Antibody binding to a Bifidobacteriaceae helix-turn-helix regulator

This site asked one antibody to accommodate two kinds of chemistry: a helical surface mixing positive charges with aliphatic side chains, and a glycine-rich terminal loop carrying aromatic and acidic groups. The target was a helix-turn-helix transcriptional regulator from Bifidobacteriaceae. All structures and binding effects came from computation, not measurement.

Target sequence: MTTATISPKVAAQAESVSLQDIVTRNMKVAMTLRNVKQKDLANALGVDRSSISQKMTRRVAWSLEDIEKASDFFHVKPEALVAGHGFEPWTSGL

Starting antibody Fv: VH: EVQLVQSGAEVKKPGSSVKVSCKASGGSFRTSIFSWVRQAPGQGLEWMGGILPGADIDNYAQKFQGRVTITADESTSTAYMELSSLRSEDTAVYYCARAPLENSYYFDSWGQGTLVTVSS VL: NFMLTQPHSVSESPGKTVTISCTRSSGSIGSRAVYWYQQRPGSAPTTVIYRNDERPSGVPDRFSGSIDSSSNSASLTISGLKTEDEADYYCQSGASDLLAVVFGGGTKLTVL

A model of the two together, with the target as the first chain:
């Protein structure tokens, strides 16, 4: 048996959470915390609602412009939208 | 103020699965984080995973990844935890616990616990 | 992630004061709030301290919490100890992973 199996902790996890997945999660958390609907986010980003739905289902990627506009809309730094998880401003009330 | 009522005790055989329910009343279900915490006999509390129903986001402790599935049903205000491939060391009391989204690391409500016994 | 280490057991006489420590293995104790839960045999945990040093309604003021950055630890202090305080006590903080928390190993308090 010569084929090595790449363990999840050794490899970068080819199926690991992508940055796009992280942004999608953070958008959903921010919307839930602020009771924001997709239509409101669409207006803030200057796109139609179908575009938001496609980004939320990961059929279309979030752009850097989307992240910038969303951060302004939610009154957070852009870093909050791209942080991996456990980011305190979303869940701890600071 | 948020109350959590869990399903009753279960006796299971090794290799089977168990699904425990946790019905919430009071508060906002969508903006509550529901976590599952287990406690083996004579042992401490161990976080298994959690779910935020309003965002449809879940996460799991690495130890349980692949064996545990946590779900939520907004229409019944009920969270669920399913643990598969049961072994004798999975014998424990399983608690659901609630944190408000605004203070997501604080469990301000706990269910009464569900004893799951895994024996041959 | 990090671990929270508590003594396995502590004991003290009624009327005296006991302190239960909770030491964080990596990262600053101050980076996340610390919560303390009391668990009596056969019962679910209940909160005695939240956000390091705050008491929920109904918790006696003889329960207090504190943070010590120099030892990277939190402490639960119970003064005027009563037999009803005999229980297991757990500290807990949020982990870096989304939704995740870490519990301390628990401390059995005996009042004798």
């Amino acid at each position: 048996m010569t084929t090595a199996t790449i363990s999840p902790k050794v490899a970068a996890q080819a199926e690991s959470v992508s940055l796009q997945d992280i942004v999608t999660r953070n958008m959903k958390v921010a919307m839930t915390l602020r009771n924001v609907k997709q239509k409101d986010l669409a207006n803030a980003l200057g796109v139609d609602r179908s575009s938001i739905s496609q980004k939320m289902t990961r059929r279309v990627a979030w752009s850097l412009e989307d992240i910038e506009k969303a951060s302004d809309f939610f009154h957070v730094k852009p870093e909050a939208l791209v942080a991996g998880h456990g980011f305190e401003p979303w869940t701890s009330g600071l | 103020e948020v109350q959590l009522v869990q399903s009753g005790a279960e006796v299971k055989k090794p290799g089977s699965s168990v699904k425990v329910s946790c019905k919430a009343s009071g508060g906002s279900f969508r903006t509550s984080i529901f976590s599952w915490v287990r406690q083996a006999p004579g042992q401490g509390l161990e976080w298994m995973g959690g779910i935020l129903p309003g965002a449809d986001i879940d996460n799991y402790a690495q130890k349980f990844q692949g064996r545990v599935t946590i779900t939520a049903d907004e229409s019944t205000s009920t969270a669920y935890m399913e643990l598969s491939s049961l072994r004798s060391e999975d014998t424990a009391v399983y608690y659901c616990a609630r944190a408000p989204l605004e203070n997501s690391y604080y469990f301000d409500s706990w269910g009464q616990g569900t004893l799951v016994t895994v024996s041959s | 992630n990090f671990m929270l280490t508590q003594p396995h057991s502590v004991s003290e006489s009624p009327g005296k004061t006991v302190t239960i420590s909770c030491t964080r293995s990596s990262g600053s104790i101050g980076s996340r709030a610390v919560y303390w839960y009391q668990q009596r045999p056969g019962s679910a945990p209940t909160t005695v301290i939240y956000r390091n040093d705050e008491r929920p309604s109904g918790v006696p003021d003889r329960f207090s919490g504190s943070i010590d950055s120099s030892s990277n630890s939190a402490s639960l202090t119970i003064s005027g100890l009563k037999t009803e305080d005999e229980a297991d006590y757990y500290c807990q903080s949020g982990a870096s992973d989304l939704l995740a928390v870490v519990f301390g190993g628990g401390t059995k308090l005996t009042v004798l």

HC and LC mark the binder's heavy and light chains, and residues without either prefix belong to the target. Numbering is sequential along each chain.

1. The first variant combined HC Thr31His + HC Ile33Val + HC Asn103Arg + LC Leu98Ile. The starting design had no reliable pose, so its contacts were unknown. The predicted call was better, and this became the working design. HC His31 packed against Thr32 and hydrogen-bonded to its backbone and to Asn35. HC Val33 met Phe87, LC Ile98 lay against Arg25 and Phe87, and HC Arg103 grazed Thr91. Hydrogen bonding and packing probably helped together, although no substitution could be credited alone.

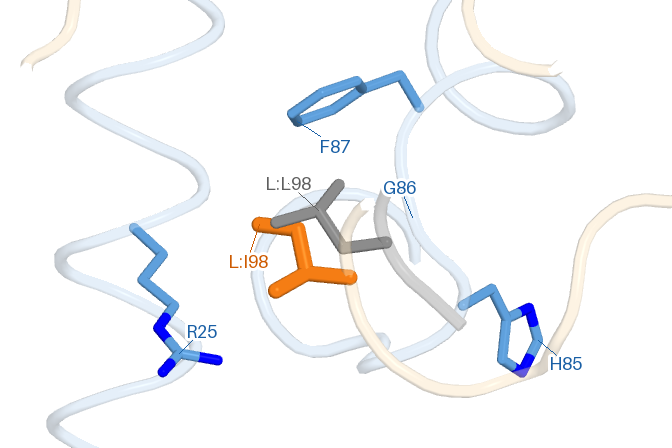
LC Leu98Ile beside Arg25, His85, Gly86 and Phe87, with the old side chain gray, the new one orange and target residues blue. Throughout, dashed lines are the polar contacts of just the one model drawn; a bond that most other predictions lack is treated as absent in the text.

2. HC Tyr105Ser + LC Leu99Phe replaced a tyrosine that hydrogen-bonded to the Gly86 and Phe87 backbone and packed against Gly86 and Glu88, and a leucine resting on Phe87. For predicted binding, the pair was beneficial and was kept. The pose shifted, HC Ser105 hydrogen-bonded to Glu88, and LC Phe99 made no lasting contact. Elsewhere, Phe87 packing was lost while LC Asp97 gained a salt bridge to Arg25, so the benefit may have come from repositioning.

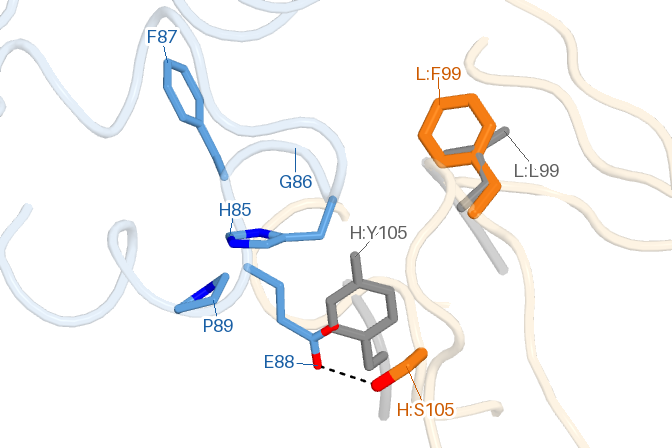
HC Tyr105Ser + LC Leu99Phe beside the target loop from His85 to Pro89.

3. HC His31Thr + HC Ser105Tyr + LC Ile98Leu restored starting residues where histidine had engaged Thr32 and Asn35, serine Glu88, and isoleucine Arg25 and Gly86. Modelled binding was diminished, and the working design stood. In a shifted pose, threonine and tyrosine packed without those hydrogen bonds, leucine made only glancing contacts, and the LC Asp97 salt bridge disappeared. Packing apparently could not replace the polar interactions.

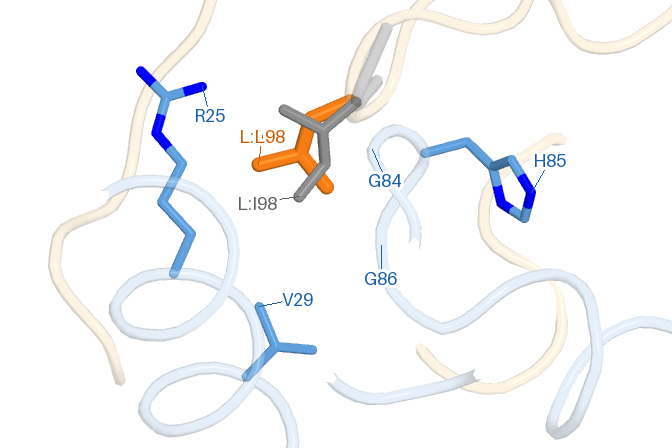
LC Ile98Leu with Arg25, Val29 and Gly84 to Gly86.

4. HC Glu102Gln + LC Arg32His changed a glutamate that brushed Glu88 and Thr91 and an arginine that brushed His85. The swap left a weaker predicted binder and was dropped. HC Gln102 packed against Leu33 and made a backbone hydrogen bond to Thr91, LC His32 met Pro89, and LC Tyr35 engaged Glu88. LC Ile98 lost its Gly86 packing, but with so much gained, the contacts did not explain the decline.

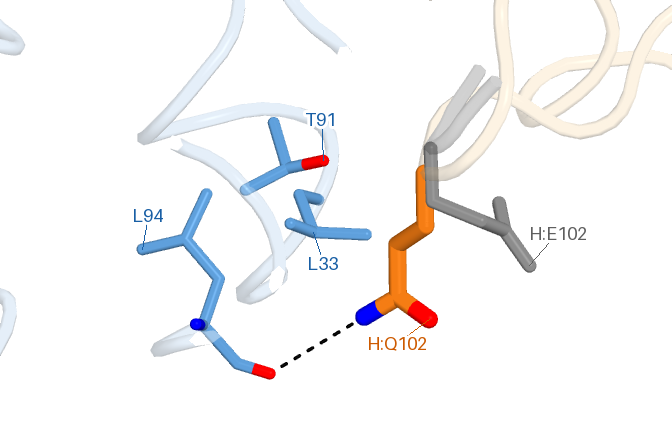
HC Glu102Gln among Leu33, Thr91 and Leu94.

5. HC Gly54Arg + HC Arg103Met replaced residues in light contact with Thr32 and Glu88, respectively. The computed call was worse, and neither was kept. HC Arg54 packed against Thr32, HC Met103 still only grazed Glu88, and LC Tyr35 gained a hydrogen bond to Glu88. The pose moved and HC His31 lost its bond to Asn35, which may have outweighed those gains.

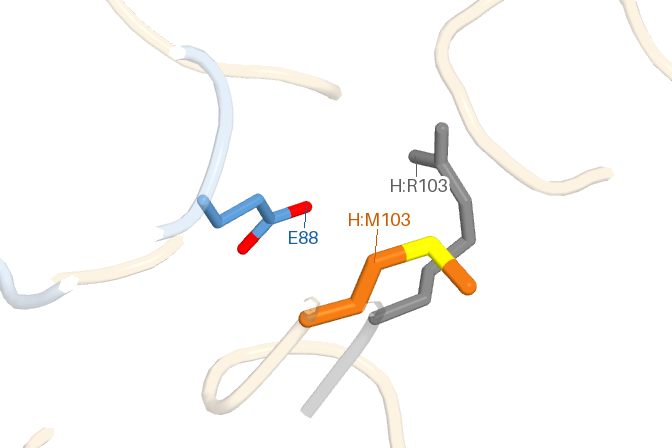
HC Arg103Met next to Glu88.

6. HC Glu102Ser + HC Arg103Asn removed neighboring charges that both skimmed Glu88, the glutamate also reaching Thr91. For modelled binding, the pair was detrimental and was set aside. HC Ser102 brushed Leu33 and Pro89, HC Asn103 packed against Pro89, and LC Ala33 met Trp90. The charges may have contributed at longer range, since the contacts showed no obvious penalty.

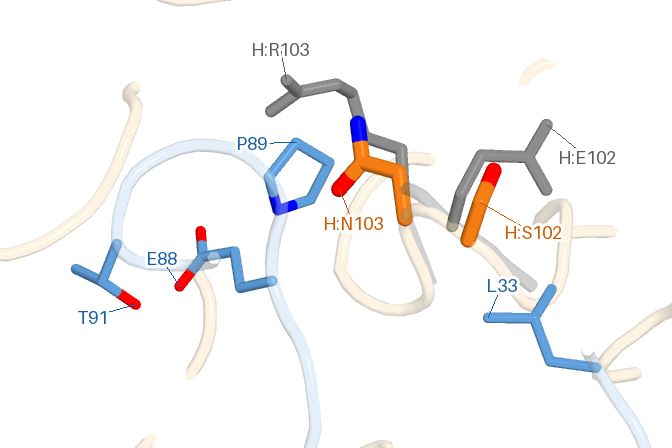
HC Glu102Ser + HC Arg103Asn with Leu33, Glu88, Pro89 and Thr91.

7. HC Gly54Ser + HC Leu101Asn + HC Ser105Lys was examined next. The glycine had grazed Thr32, the leucine had covered Val29, Thr32 and Leu33, and the serine had hydrogen-bonded to Glu88. Predicted binding was greatly diminished, and the variant was discarded. No dependable pose emerged. A polar amide facing a largely nonpolar helical patch was a plausible cause, though inseparable from the other substitutions.

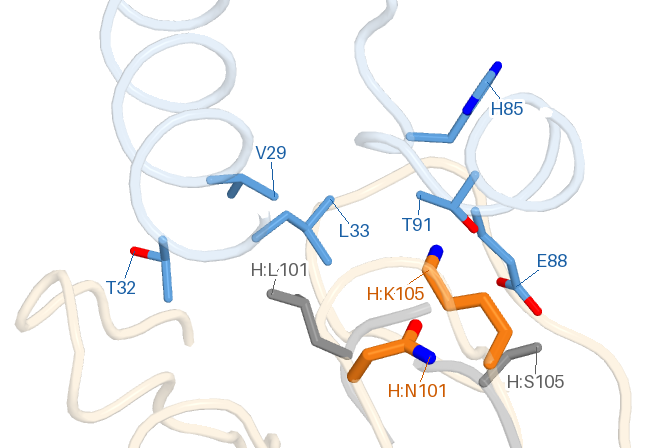
HC Leu101Asn + HC Ser105Lys laid onto the earlier design's pose, near Val29, Thr32, Leu33 and Glu88.

8. HC Glu102Arg + HC Arg103Asn + LC Arg32Gln + LC Asp97Glu altered light contacts with Glu88, Thr91 and His85, along with the aspartate's salt bridge to Arg25. The swap left a binder expected to be weaker, and it was not adopted. In the shifted pose, HC Arg102 reached Leu33 and the Leu94 backbone but sat near the like-charged Arg34. The other new residues had no stable contacts. LC Glu97 kept the charge without the bridge, suggesting that geometry also mattered.

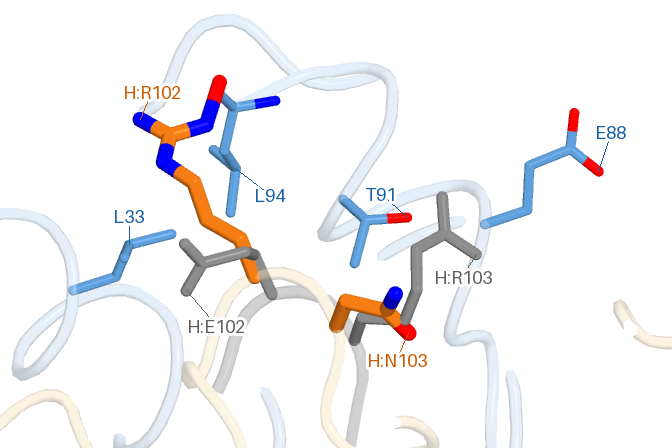
HC Glu102Arg + HC Arg103Asn with Leu33, Glu88, Thr91 and Leu94.

9. HC Arg30Gly + HC Gly54Ala changed residues that both grazed Thr32, the arginine also brushing Asn35. The predicted call was worse, leaving the working design unchanged. Both replacements still skimmed Thr32, but the pose shifted, LC Ser96 lost its backbone hydrogen bond with His85, and LC Ile98 lost its Gly86 packing. The cost seemed to arise across the interface from the substitutions.

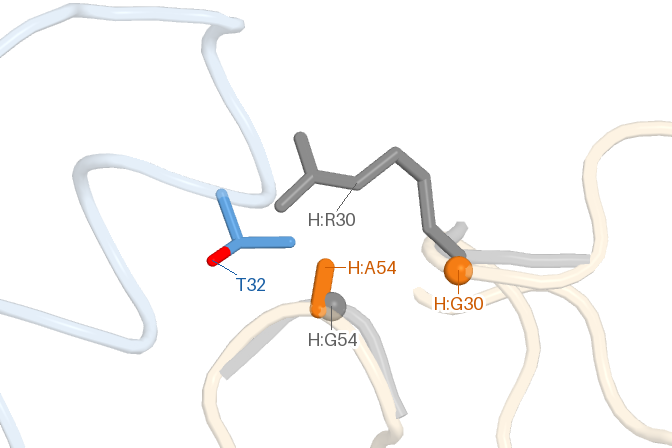
HC Arg30Gly + HC Gly54Ala near Thr32, with the old binder laid onto the new pose.

10. HC His31Pro + HC Ile57Glu replaced the histidine bonded to Thr32 and Asn35 and an isoleucine lying against Arg25 and Lys28. For computed binding, this was detrimental and was not retained. HC Glu57 preserved the packing and added salt bridges to both basic residues, whereas HC Pro31 merely brushed Thr32. Proline cannot donate hydrogen bonds, and that loss probably outweighed any benefit from the new charge pairs.

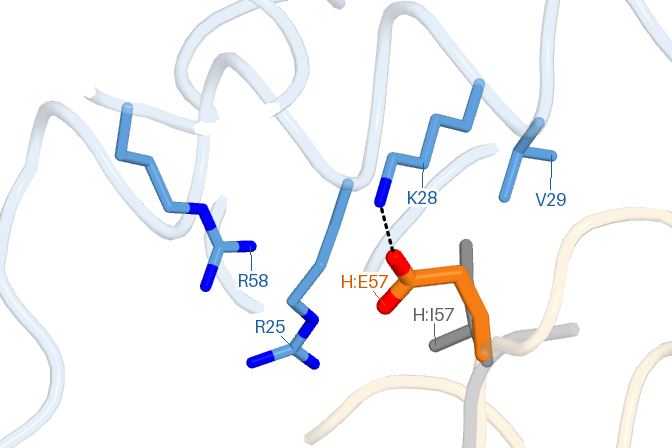
HC Ile57Glu with Arg25, Lys28, Val29 and Arg58.

11. HC His31Tyr + LC Ala95Met + LC Asp97Tyr enlarged the histidine at Thr32 and Asn35, an alanine grazing His85, and the aspartate paired with Arg25. Modelled binding was sharply diminished, and the variant was dropped. It could not be placed reliably on the target. Loss of the acidic partner for Arg25 and crowding by larger side chains were both possible reasons.

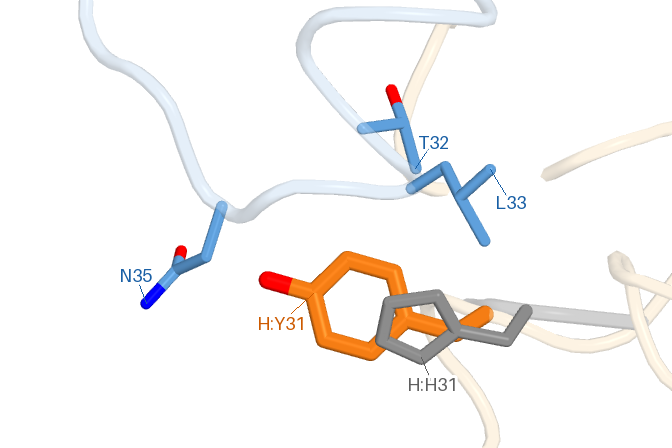
HC His31Tyr with Thr32, Leu33 and Asn35.

12. HC Gly54Lys + HC Ile57Thr + LC Asp97Phe changed the glycine near Thr32, the isoleucine against Arg25 and Lys28, and the aspartate bridging to Arg25. The swap left a far weaker predicted binder, which was discarded. There was no trustworthy pose to inspect, but adding a positive charge while removing a negative one would be expected to suit this basic helix poorly.

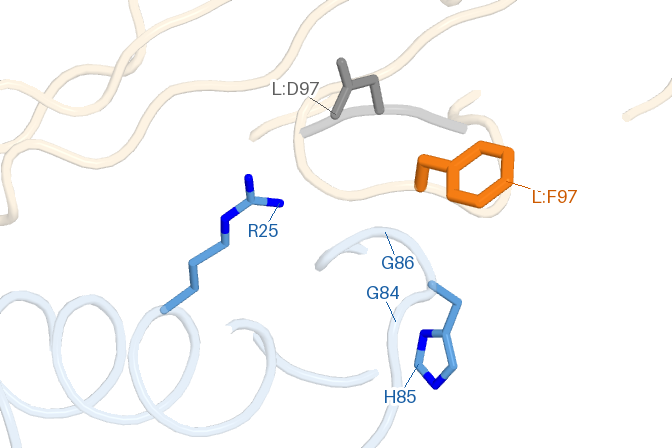
LC Asp97Phe with Arg25 and Gly84 to Gly86.

13. HC His31Tyr + HC Ala55Asp + LC Asp97Ala replaced the histidine bonded to Thr32 and Asn35, an alanine against Lys28, and the acidic partner of Arg25. The computed call was far worse, and nothing was carried forward. No credible pose remained. Since small alanine accompanied a large decline just as the aromatics had, lost charge fitted LC position 97 better than crowding, although HC Tyr31 could also have been responsible.

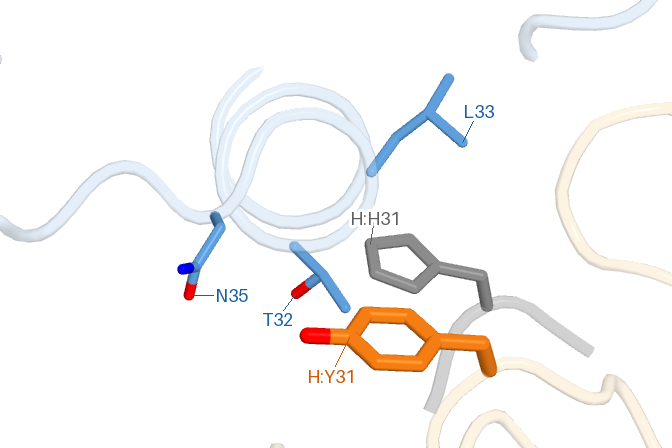
HC His31Tyr in this variant, shown with Thr32, Leu33 and Asn35.

14. HC Leu101Tyr + HC Arg103His changed the leucine covering Val29, Thr32 and Leu33 and the arginine skimming Glu88. For predicted binding, the pair was strongly detrimental and was rejected. The pose was too uncertain to give contacts. Together with variant 7, this suggested that the helical patch preferred a medium-sized aliphatic side chain, though neither variant isolated that position.

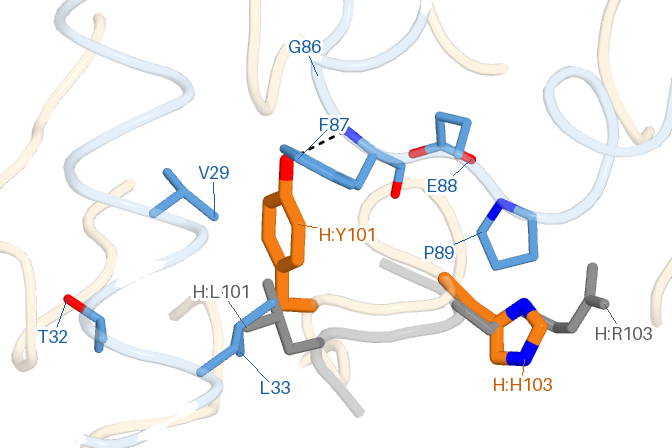
HC Leu101Tyr + HC Arg103His with Val29, Thr32, Leu33 and Gly86 to Pro89.

15. HC Gly54Gln + HC Ile57Leu + LC Ala95Gly was examined where glycine grazed Thr32, isoleucine lay against Arg25 and Lys28, and alanine brushed His85. Modelled binding was enhanced, and this became the working design. HC Gln54 packed against Thr32 and HC Leu57 against Arg25, while LC Gly95 still brushed His85. HC Arg30 gained a hydrogen bond to Asn35, and HC Glu102 met Leu33. These gains apparently outweighed losing HC Ala55's packing on Lys28 and HC Ser105's bond to Glu88.

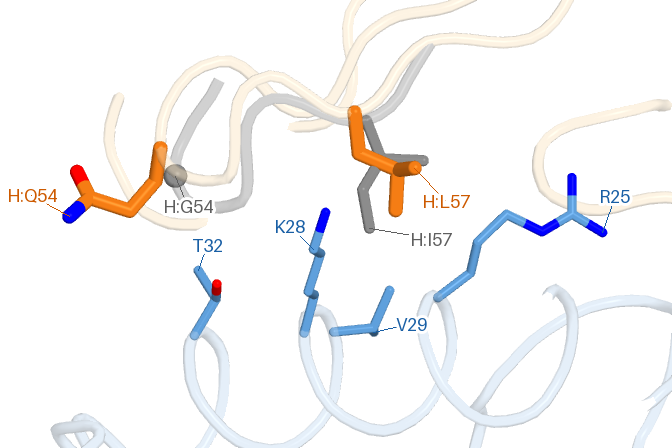
HC Ile57Leu + HC Gly54Gln along Arg25, Lys28, Val29 and Thr32.

16. HC Arg103Ser + LC Ile98Thr replaced an arginine now hydrogen-bonded to the Leu94 backbone, and an isoleucine that packed against Arg25 and Gly86 and shared a backbone hydrogen bond with Gly84. The swap left a much weaker predicted binder and was dropped. The pose shifted, HC Ser103 had no persistent contact, LC Thr98 touched the target only lightly, and HC His31 lost its Asn35 bond. The smaller residues probably loosened both ends of the target's terminal loop from the binder.

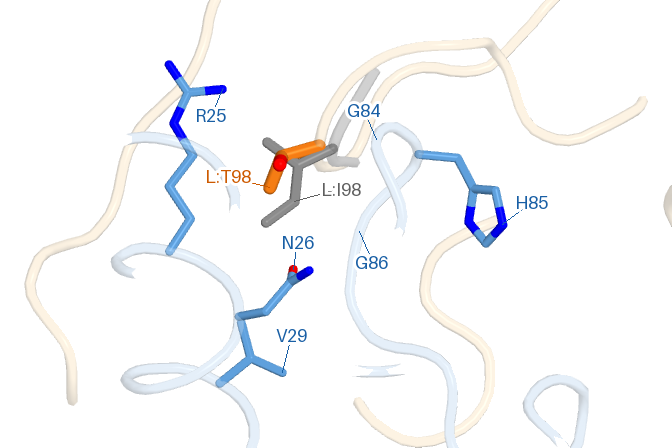
LC Ile98Thr with Arg25, Asn26, Val29 and Gly84 to Gly86.

17. HC Arg30Asn + LC Ala33Val changed the arginine bonded to Asn35 and an alanine grazing Leu94. The modelled call was worse, and the working design stood. HC Asn30 only brushed Thr32, and LC Val33 made no sustained contact. HC Ser105 regained its Glu88 bond, and LC Arg32 moved from His85 to Pro89. Asparagine may have been too short to reach Asn35.

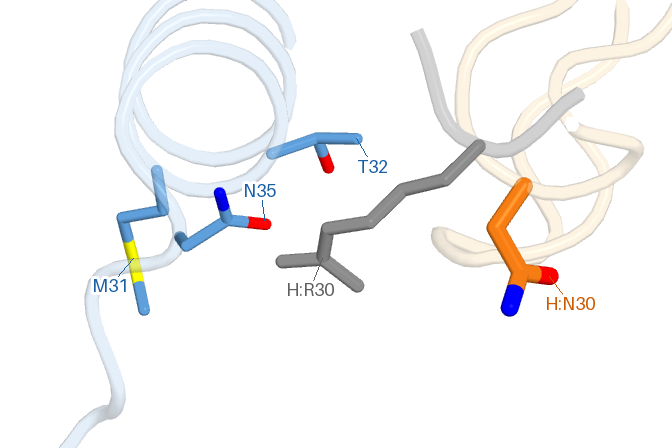
HC Arg30Asn near Met31, Thr32 and Asn35.

18. LC Ser31Arg + LC Ser96Leu replaced one serine without stable contacts and another that skimmed Gly84 and His85. For predicted binding, the pair was beneficial and was kept. LC Arg31 brushed Ser92 and Gly93, LC Leu96 still only skimmed Gly84 and His85, and HC Ser104 lost a hydrogen bond to Glu88. These contacts did not account for the improvement.

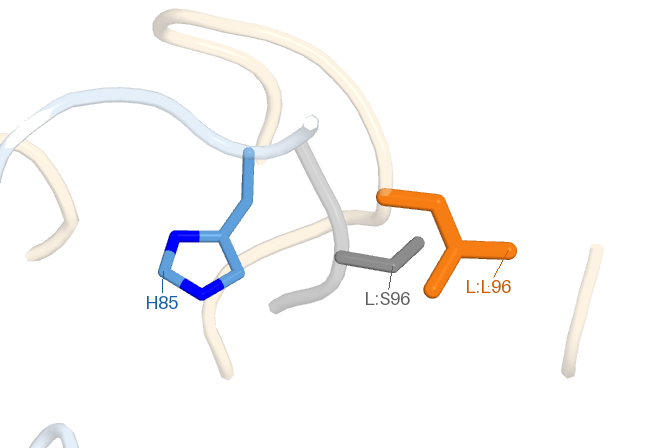
LC Ser96Leu beside His85.

Variant 18 was the best design overall, carrying the substitutions of variants 1, 2, 15 and 18. Its predicted binding was far better than that of the start, and its interface was modelled with moderate confidence.

Final sequence: VH: EVQLVQSGAEVKKPGSSVKVSCKASGGSFRHSVFSWVRQAPGQGLEWMGGILPQADLDNYAQKFQGRVTITADESTSTAYMELSSLRSEDTAVYYCARAPLERSSYFDSWGQGTLVTVSS VL: NFMLTQPHSVSESPGKTVTISCTRSSGSIGRRAVYWYQQRPGSAPTTVIYRNDERPSGVPDRFSGSIDSSSNSASLTISGLKTEDEADYYCQSGGLDIFAVVFGGGTKLTVL

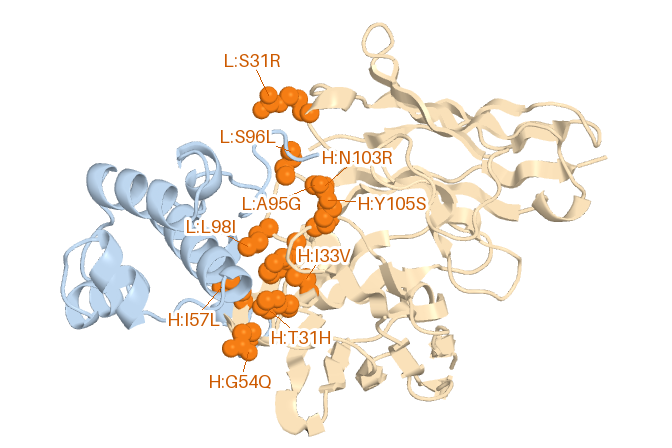
The whole final complex, with the target pale blue, the binder pale orange and side chains that differ from the start as orange spheres.

The predictions favored a binder that held the helix and the terminal loop together. Because substitutions always came in groups, preferences at single positions remained inferences. On the helix, they favored aliphatic HC Leu101 over Val29, Thr32 and Leu33, supported by HC Leu52 and HC Gln54, with HC Leu57 against Arg25 and Lys28. At its end, they favored hydrogen-bonding side chains: HC His31 for the Thr32 backbone and Asn35, and the long HC Arg30 for Asn35, despite nearby Lys37.

Around Arg25, the favored pairing was a short acid, LC Asp97, and a branched hydrophobe, LC Ile98, which also engaged Gly84 and Gly86. Farther along the loop, arginines suited the site: HC Arg103 reached Trp90 and the Leu94 backbone, and LC Arg32 met His85 and paired with Glu88. HC Glu102 and a small HC Ser105 were also preferred. The salt bridge from HC Asp58 to Lys9 and the bond from LC Arg51 to the Leu94 backbone went untested.

The predictions argued against polar or aromatic replacements for HC Leu101, against removing or lengthening the acid at LC Asp97, and against giving up HC His31, HC Arg103 or LC Ile98, even in exchange for new contacts elsewhere.